Client: My target is a chitin-binding type-3 domain-containing protein from Brevibacterium, with this sequence: MIDTELERRKTLATAGQKLDTIVREVLTAEGVEQGEEWESGKSYPKSWTVTRDGITYTSQIPNNVWPPGDTNDPQTGRWWKPETTDEAAEENIWAEWVDVVVGEVWEYEGDDYKVLQAHTTQPGWEPPNAPALWEKVK

The starting design is a 90-residue minibinder: SSITIDGITIVTDENGEMKVIVEVNGKEIEIDIDNAEEVVDELSEEEQDELIEKIQKVILNNPGNDDLQEYLQYLQILLSAIILLRKRKQ

Computed backbone of the complex, before any changes:
Amino acid sequence: MIDTELERRKTLATAGQKLDTIVREVLTAEGVEQGEEWESGKSYPKSWTVTRDGITYTSQIPNNVWPPGDTNDPQTGRWWKPETTDEAAEENIWAEWVDVVVGEVWEYEGDDYKVLQAHTTQPGWEPPNAPALWEKVK
Amino acid sequence: SSITIDGITIVTDENGEMKVIVEVNGKEIEIDIDNAEEVVDELSEEEQDELIEKIQKVILNNPGNDDLQEYLQYLQILLSAIILLRKRKQ
């Protein structure tokens, strides 16, 4: 029996990517370039870069309508990866949007976790929530 | 079937097609991806702001909720479409 909900999620993902292509075309037609100041009221495609308050961010999702950086609602800034995130990860303290490789041990909320699969960290994939990617070692 | 999330109702028909029912400026509007251009064209700029804000709040208030994932994904796509359509009216 085919799972109708799974088919809807695949259809929505395709529609989202089609809209993301249109978002990119609109920005290009408006003369917006990579790394320009983020503007409220615009949608940005995945991998597009903007600047806000002197920090460069890269969109981690398609159809990104959220403000980058720290806001009154910290959830809104999580879909933009700041250029400076890699510096915070030099001590192997888990952070969003950093590359990790198999065998590394990272600290999250006082516990140590070993990387099982190489990936880029992201919101929702914290080590306790991602047992396919992380193994608790303590 | 239908579900109400933070004041927005999403109706799903037997084929899985979704539409959003939301109150804007005291009137109930019905919007989906297919009719979004017509709906946005009939709304004032202030009404468009209210619609956008209401959809944004639903998405922001339910991060990572797996039970709601398909509804939140639909709202994200719809929100982006509304924002693009609004800019074209400038």

How does it sit on the target?

Consultant: All the structures and binding effects here are computed predictions, not laboratory measurements. The binder lays its third helix across the target. At one end, binder residues E70, Q73, Y74 and I77 meet a helical stretch of the target that includes R8, L12 and G16. Further along, binder Q76, L79, S80, I83 and K87 face target loops around K42 and N63, while binder L84 touches target L19, V23 and V26. From the binder's second helix, Q56, I59 and L60 gather around target W66.

Client: What does the mutation M18A do?

Consultant: Predicted affinity is lower than for the starting design. M18, on the binder's third strand, only grazes target R8, yet with alanine there the binder cannot be placed reliably. The methionine may support the binder's own packing, since so faint a contact hardly explains the loss.

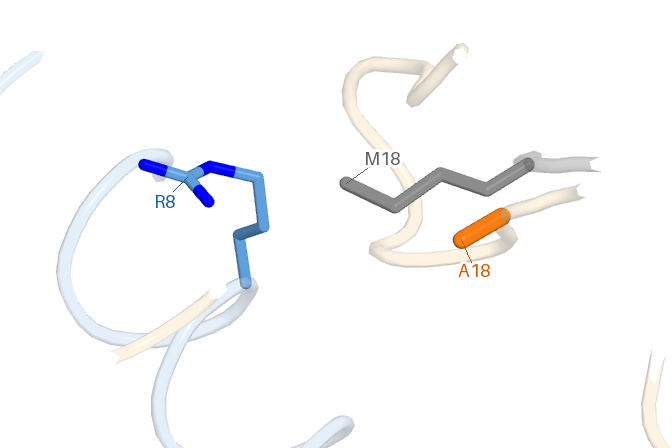
M18A beside target R8, with the old side chain in gray, the new one in orange and the target in blue. Here and below, any dashes link polar atoms that lie close in one sampled model; some don't hold up in repeat predictions, and the text doesn't count them.

Client: What about Q76G?

Consultant: This mutant is predicted to bind worse. Q76, in the binder's third helix, hydrogen bonds to the backbone of target N63. Glycine has no side chain to make that bond and also tends to loosen helices. Either could matter, but the mutant's position on the target is too uncertain to tell.

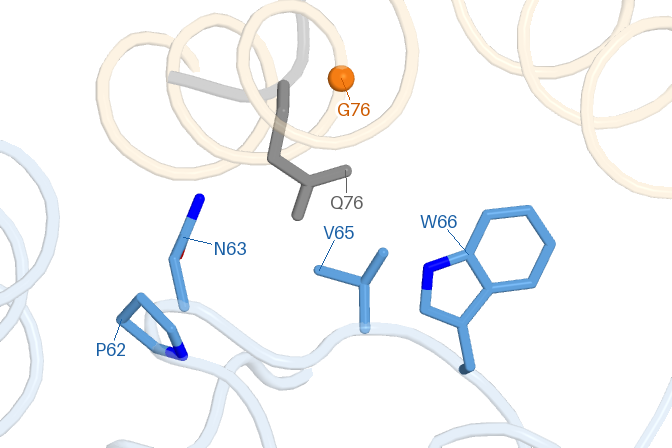
Q76G with target P62, N63, V65 and W66.

Client: And K87Y?

Consultant: Predicted affinity is much higher, so this becomes the best design so far and Y87 is carried forward. The original lysine, near the end of the third helix, puts a positive charge close to target K42, which is also positive. Tyrosine instead rests against target V26, E30 and K42. The gain plausibly comes both from removing the repulsion and from adding a broad ring that suits valine and the hydrocarbon stems of the charged side chains.

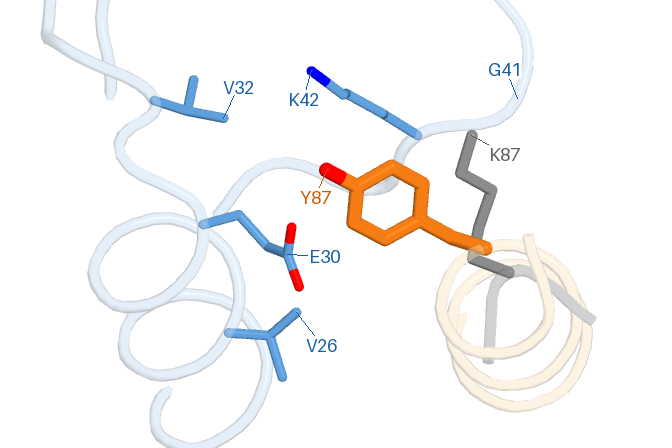
K87Y with target V26, E30, V32, G41 and K42.

Client: How does Q73F fare on that background?

Consultant: It is predicted to bind worse, so Q73 stays. The glutamine, in the third helix, lies against target L12, and phenylalanine touches both L12 and A13 of the target. A nonpolar ring looks like a reasonable match for those residues, so the contacts do not explain the drop.

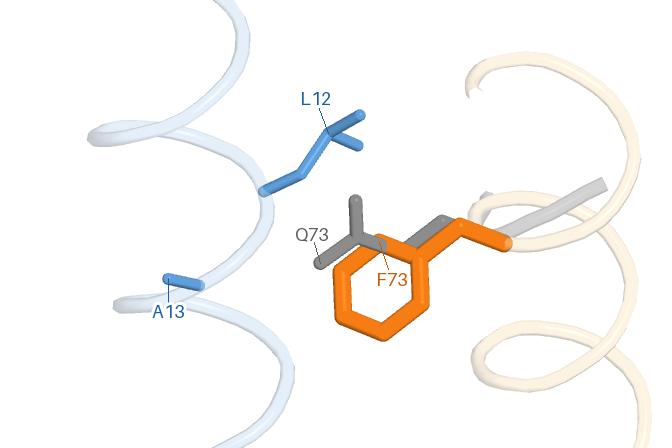
Q73F next to target L12 and A13.

Client: What happens with Q76W?

Consultant: Predicted affinity is far lower. In the best design so far, binder Q76 hydrogen bonds to the target's N63 backbone and to W66, and also leans on that tryptophan. The mutant has no dependable pose. Since both glycine and tryptophan lose here, I infer that the site needs glutamine's particular reach and its amide, which can both donate and accept hydrogen bonds.

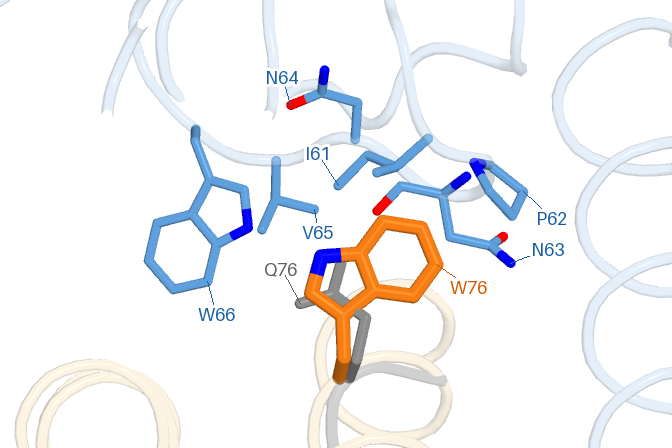
Q76W laid onto the earlier design's pose, with target residues I61 through W66.

Client: What does I77L give?

Consultant: A mutant that is predicted to bind far worse. Binder I77, midway along the third helix, fits against target L12 and G16, where the glycine lets a side chain come close to the target helix. Leucine is equally large but branches further from the backbone, and with it no clear binding arrangement emerges. That suggests shape matters here as well as hydrophobicity.

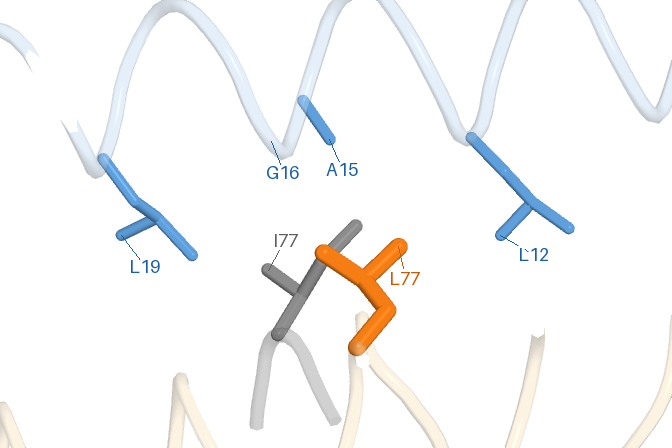
I77L with target L12, A15, G16 and L19.

Client: And Q56L, in the second helix?

Consultant: Here predicted affinity is much lower. Binder Q56 lies against target W66, whereas the leucine mutant cannot be positioned with confidence. Leucine often pairs well with tryptophan, but this spot may prefer a longer, flexible side chain with a polar tip.

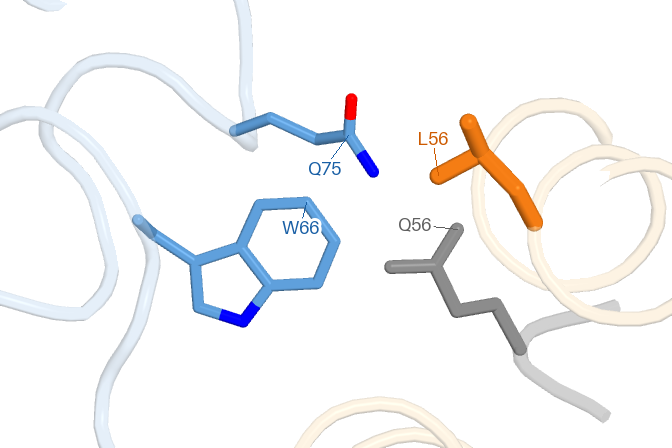
Q56L near target W66 and Q75.

Client: What about S80I and I83L together?

Consultant: The pair is predicted to bind much worse. Both sit in the third helix, where S80 hydrogen bonds to target S43 and N63, and I83 nestles against target G41, K42 and V65. Isoleucine at 80 removes the hydroxyl and adds bulk, while leucine at 83 changes the branching. The resulting pose is uncertain, and neither mutation can be blamed individually.

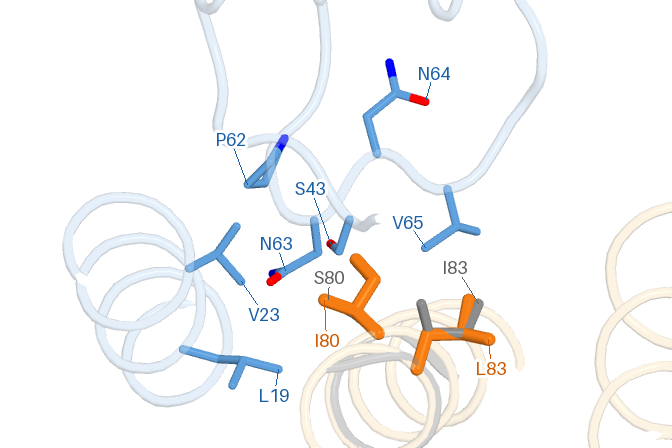
S80I and I83L laid onto the earlier design's pose, with target residues including L19, V23, S43, N63 and V65.

Client: How does A81V turn out?

Consultant: Its predicted affinity is far lower. A81, in the binder's third helix, only brushes target L19, and the valine mutant finds no well-defined placement. Valine may crowd a tight space, and it favors helices less than alanine does, though neither explanation is established.

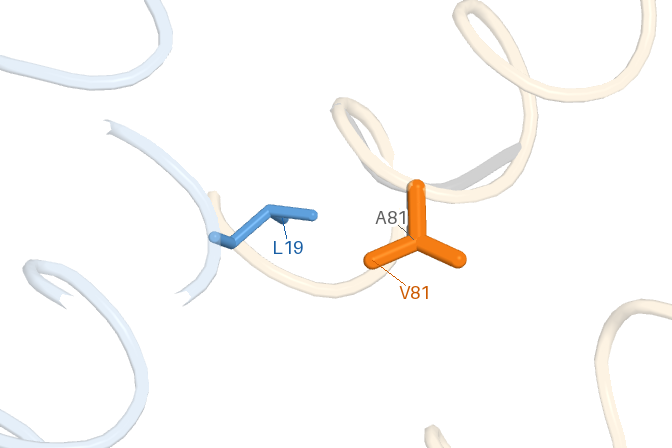
A81V laid onto the earlier design's pose, beside target L19.

Client: And I77R?

Consultant: That is predicted to bind far worse too. It replaces isoleucine's compact contact with target L12 and G16 by a long, charged side chain, and the pose becomes unreliable. Taken with the leucine result, this points to a snug nonpolar site that suits isoleucine's shape.

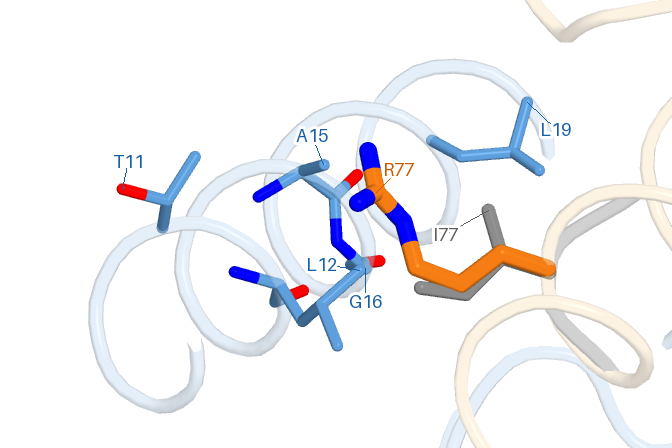
I77R laid onto the earlier design's pose, with target T11, L12, A15, G16 and L19.

Client: What is the effect of L84Q?

Consultant: Predicted affinity is much lower. In the best design so far, L84 in the third helix touches target V26, part of a hydrophobic helical face. Glutamine would bring an amide to a surface with little to satisfy its hydrogen bonds. That is a likely cost, although there is no trustworthy pose to show it.

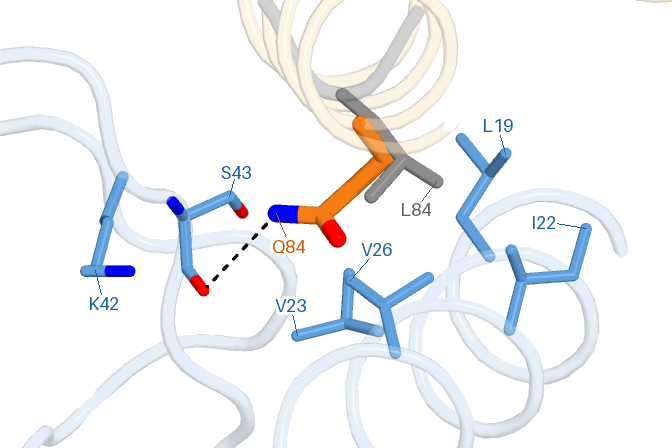
L84Q with target L19, I22, V23, V26, K42 and S43.

Client: What about D32S with Q56K?

Consultant: This mutant is predicted to bind better, and both mutations join K87Y in the best design so far. Binder position 32 is in a loop and makes no lasting target contact as aspartate or serine. At 56, lysine lies against target W66 as glutamine does. Lysine keeps the flexible stem and polar tip that leucine lacks, and a positive charge can interact favorably with an aromatic ring. Still, D32S could act through the binder's fold, so the credit belongs to the pair.

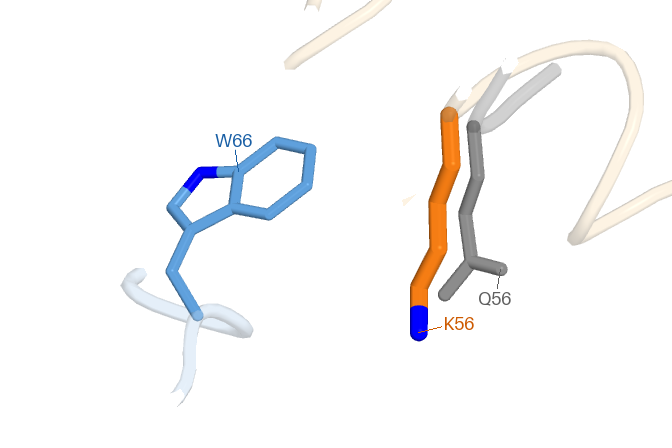
Q56K beside target W66.

Client: What does E70S do?

Consultant: Predicted affinity is higher, and S70 is kept as well. E70, early in the third helix, forms a salt bridge with target R8 but sits near the negative target E5. Serine hydrogen bonds to that glutamate and still touches the arginine. Elsewhere, binder M18 now settles against target R8, and binder D66 gains a salt bridge and a backbone hydrogen bond with target R9. Relieving the repulsion with a smaller side chain may let this whole end seat better, outweighing the lost salt bridge.

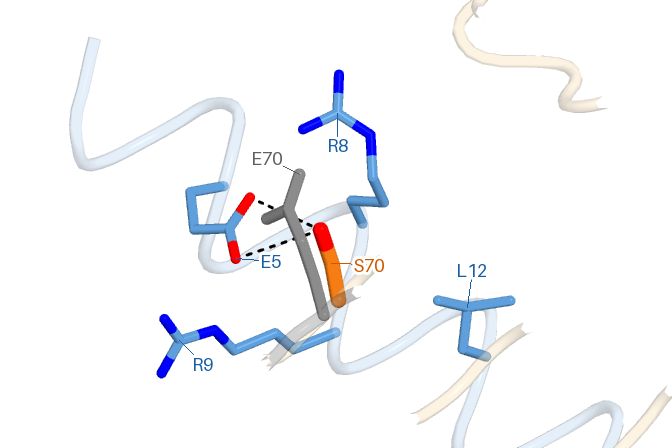
E70S with target E5, R8, R9 and L12.

Client: And L60R?

Consultant: Predicted affinity is about the same, so L60 stays. This second-helix leucine rests on target W66, and its backbone hydrogen bonds to target Q75. Arginine keeps the tryptophan contact but not the bond. Meanwhile, binder K56 gains a hydrogen bond to the target's V65 backbone, and binder L79 loses touch with target W66. The gains and losses may simply cancel.

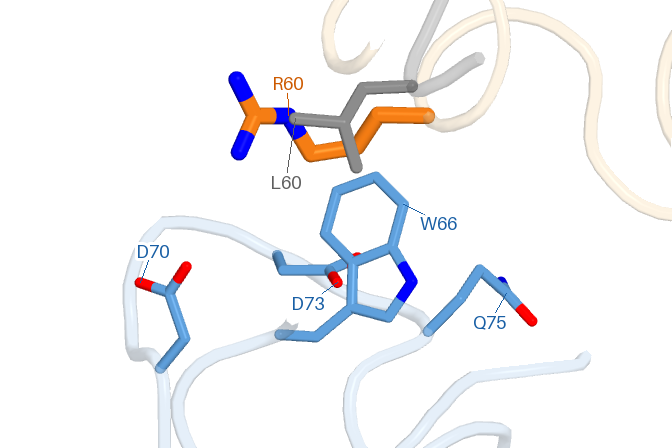
L60R with target W66, D70, D73 and Q75.

Client: How about L84Y?

Consultant: It is predicted to bind far worse. Binder L84 contacts target V23 and V26, while tyrosine meets target I22 instead. Binder I59 gains contact with target W79, and binder Y87 a hydrogen bond to target E30, but binder P63, I77 and R88 lose their respective contacts with target Q75, A15 and V26. Such scattered changes suggest that the larger ring shifts the whole binder. Considering glutamine too, the site seems to need both moderate size and nonpolar character.

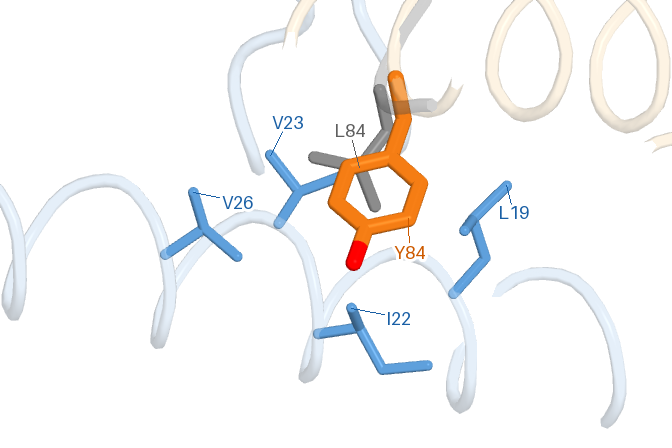
L84Y with target L19, I22, V23 and V26.

Client: And L60Q?

Consultant: Predicted affinity is essentially unchanged, and the mutation is not kept. Like arginine, glutamine stays against target W66 and gives up the backbone hydrogen bond to target Q75. Apparently several side chains with enough hydrocarbon length can serve here.

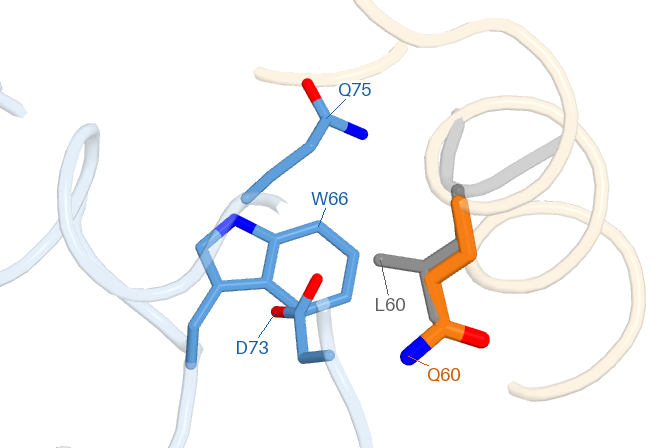
L60Q with target W66, D73 and Q75.

Client: Which design comes out best overall?

Consultant: The one carrying D32S, Q56K, E70S and K87Y. It is predicted to bind far better than the starting design, with a confidently modelled interface.

Its sequence is: SSITIDGITIVTDENGEMKVIVEVNGKEIEISIDNAEEVVDELSEEEQDELIEKIKKVILNNPGNDDLQSYLQYLQILLSAIILLRYRKQ

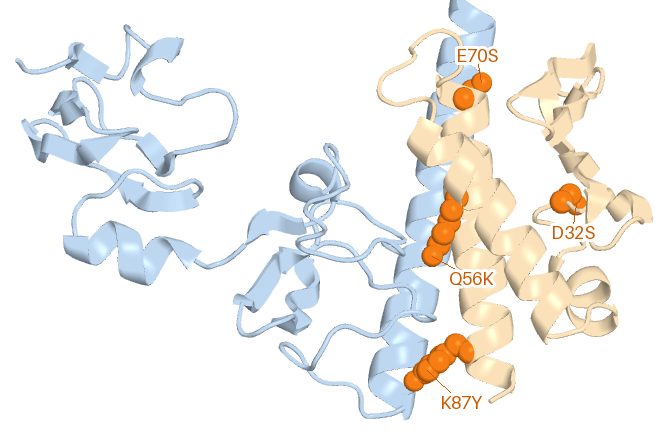
The whole final complex, with the target in pale blue, the binder in pale orange and the side chains that differ from the start as orange spheres.

Client: So what does this target want from a binder?

Consultant: The predictions favor a helix that offers closely fitted nonpolar side chains to the target's helical face and hydrogen bonds to its loops. On the nonpolar side, that means isoleucine at binder 77 against target L12, A15 and G16, leucine at 84 against target V23 and V26, and a small alanine at 81. Toward the loops, they favor glutamine at binder 76, bonding to target N63 and W66, and keeping binder S80 and I83, though those two are only examined as a pair.

At the ends of that helix, the predictions favor avoiding like charges, with tyrosine at binder 87 beside target K42 and serine at binder 70 beside target E5. Around target W66, a flexible, polar-tipped residue suits binder 56, with lysine favored in combination with D32S, while binder 60 accepts leucine, arginine or glutamine. Adding bulk or hydrophobicity indiscriminately is best avoided: aromatic rings at binder 73, 76 and 84 all lower predicted affinity. So do arginine at 77 and glutamine at 84, which put polar groups on nonpolar sites, and even the change of branching from isoleucine to leucine at 77.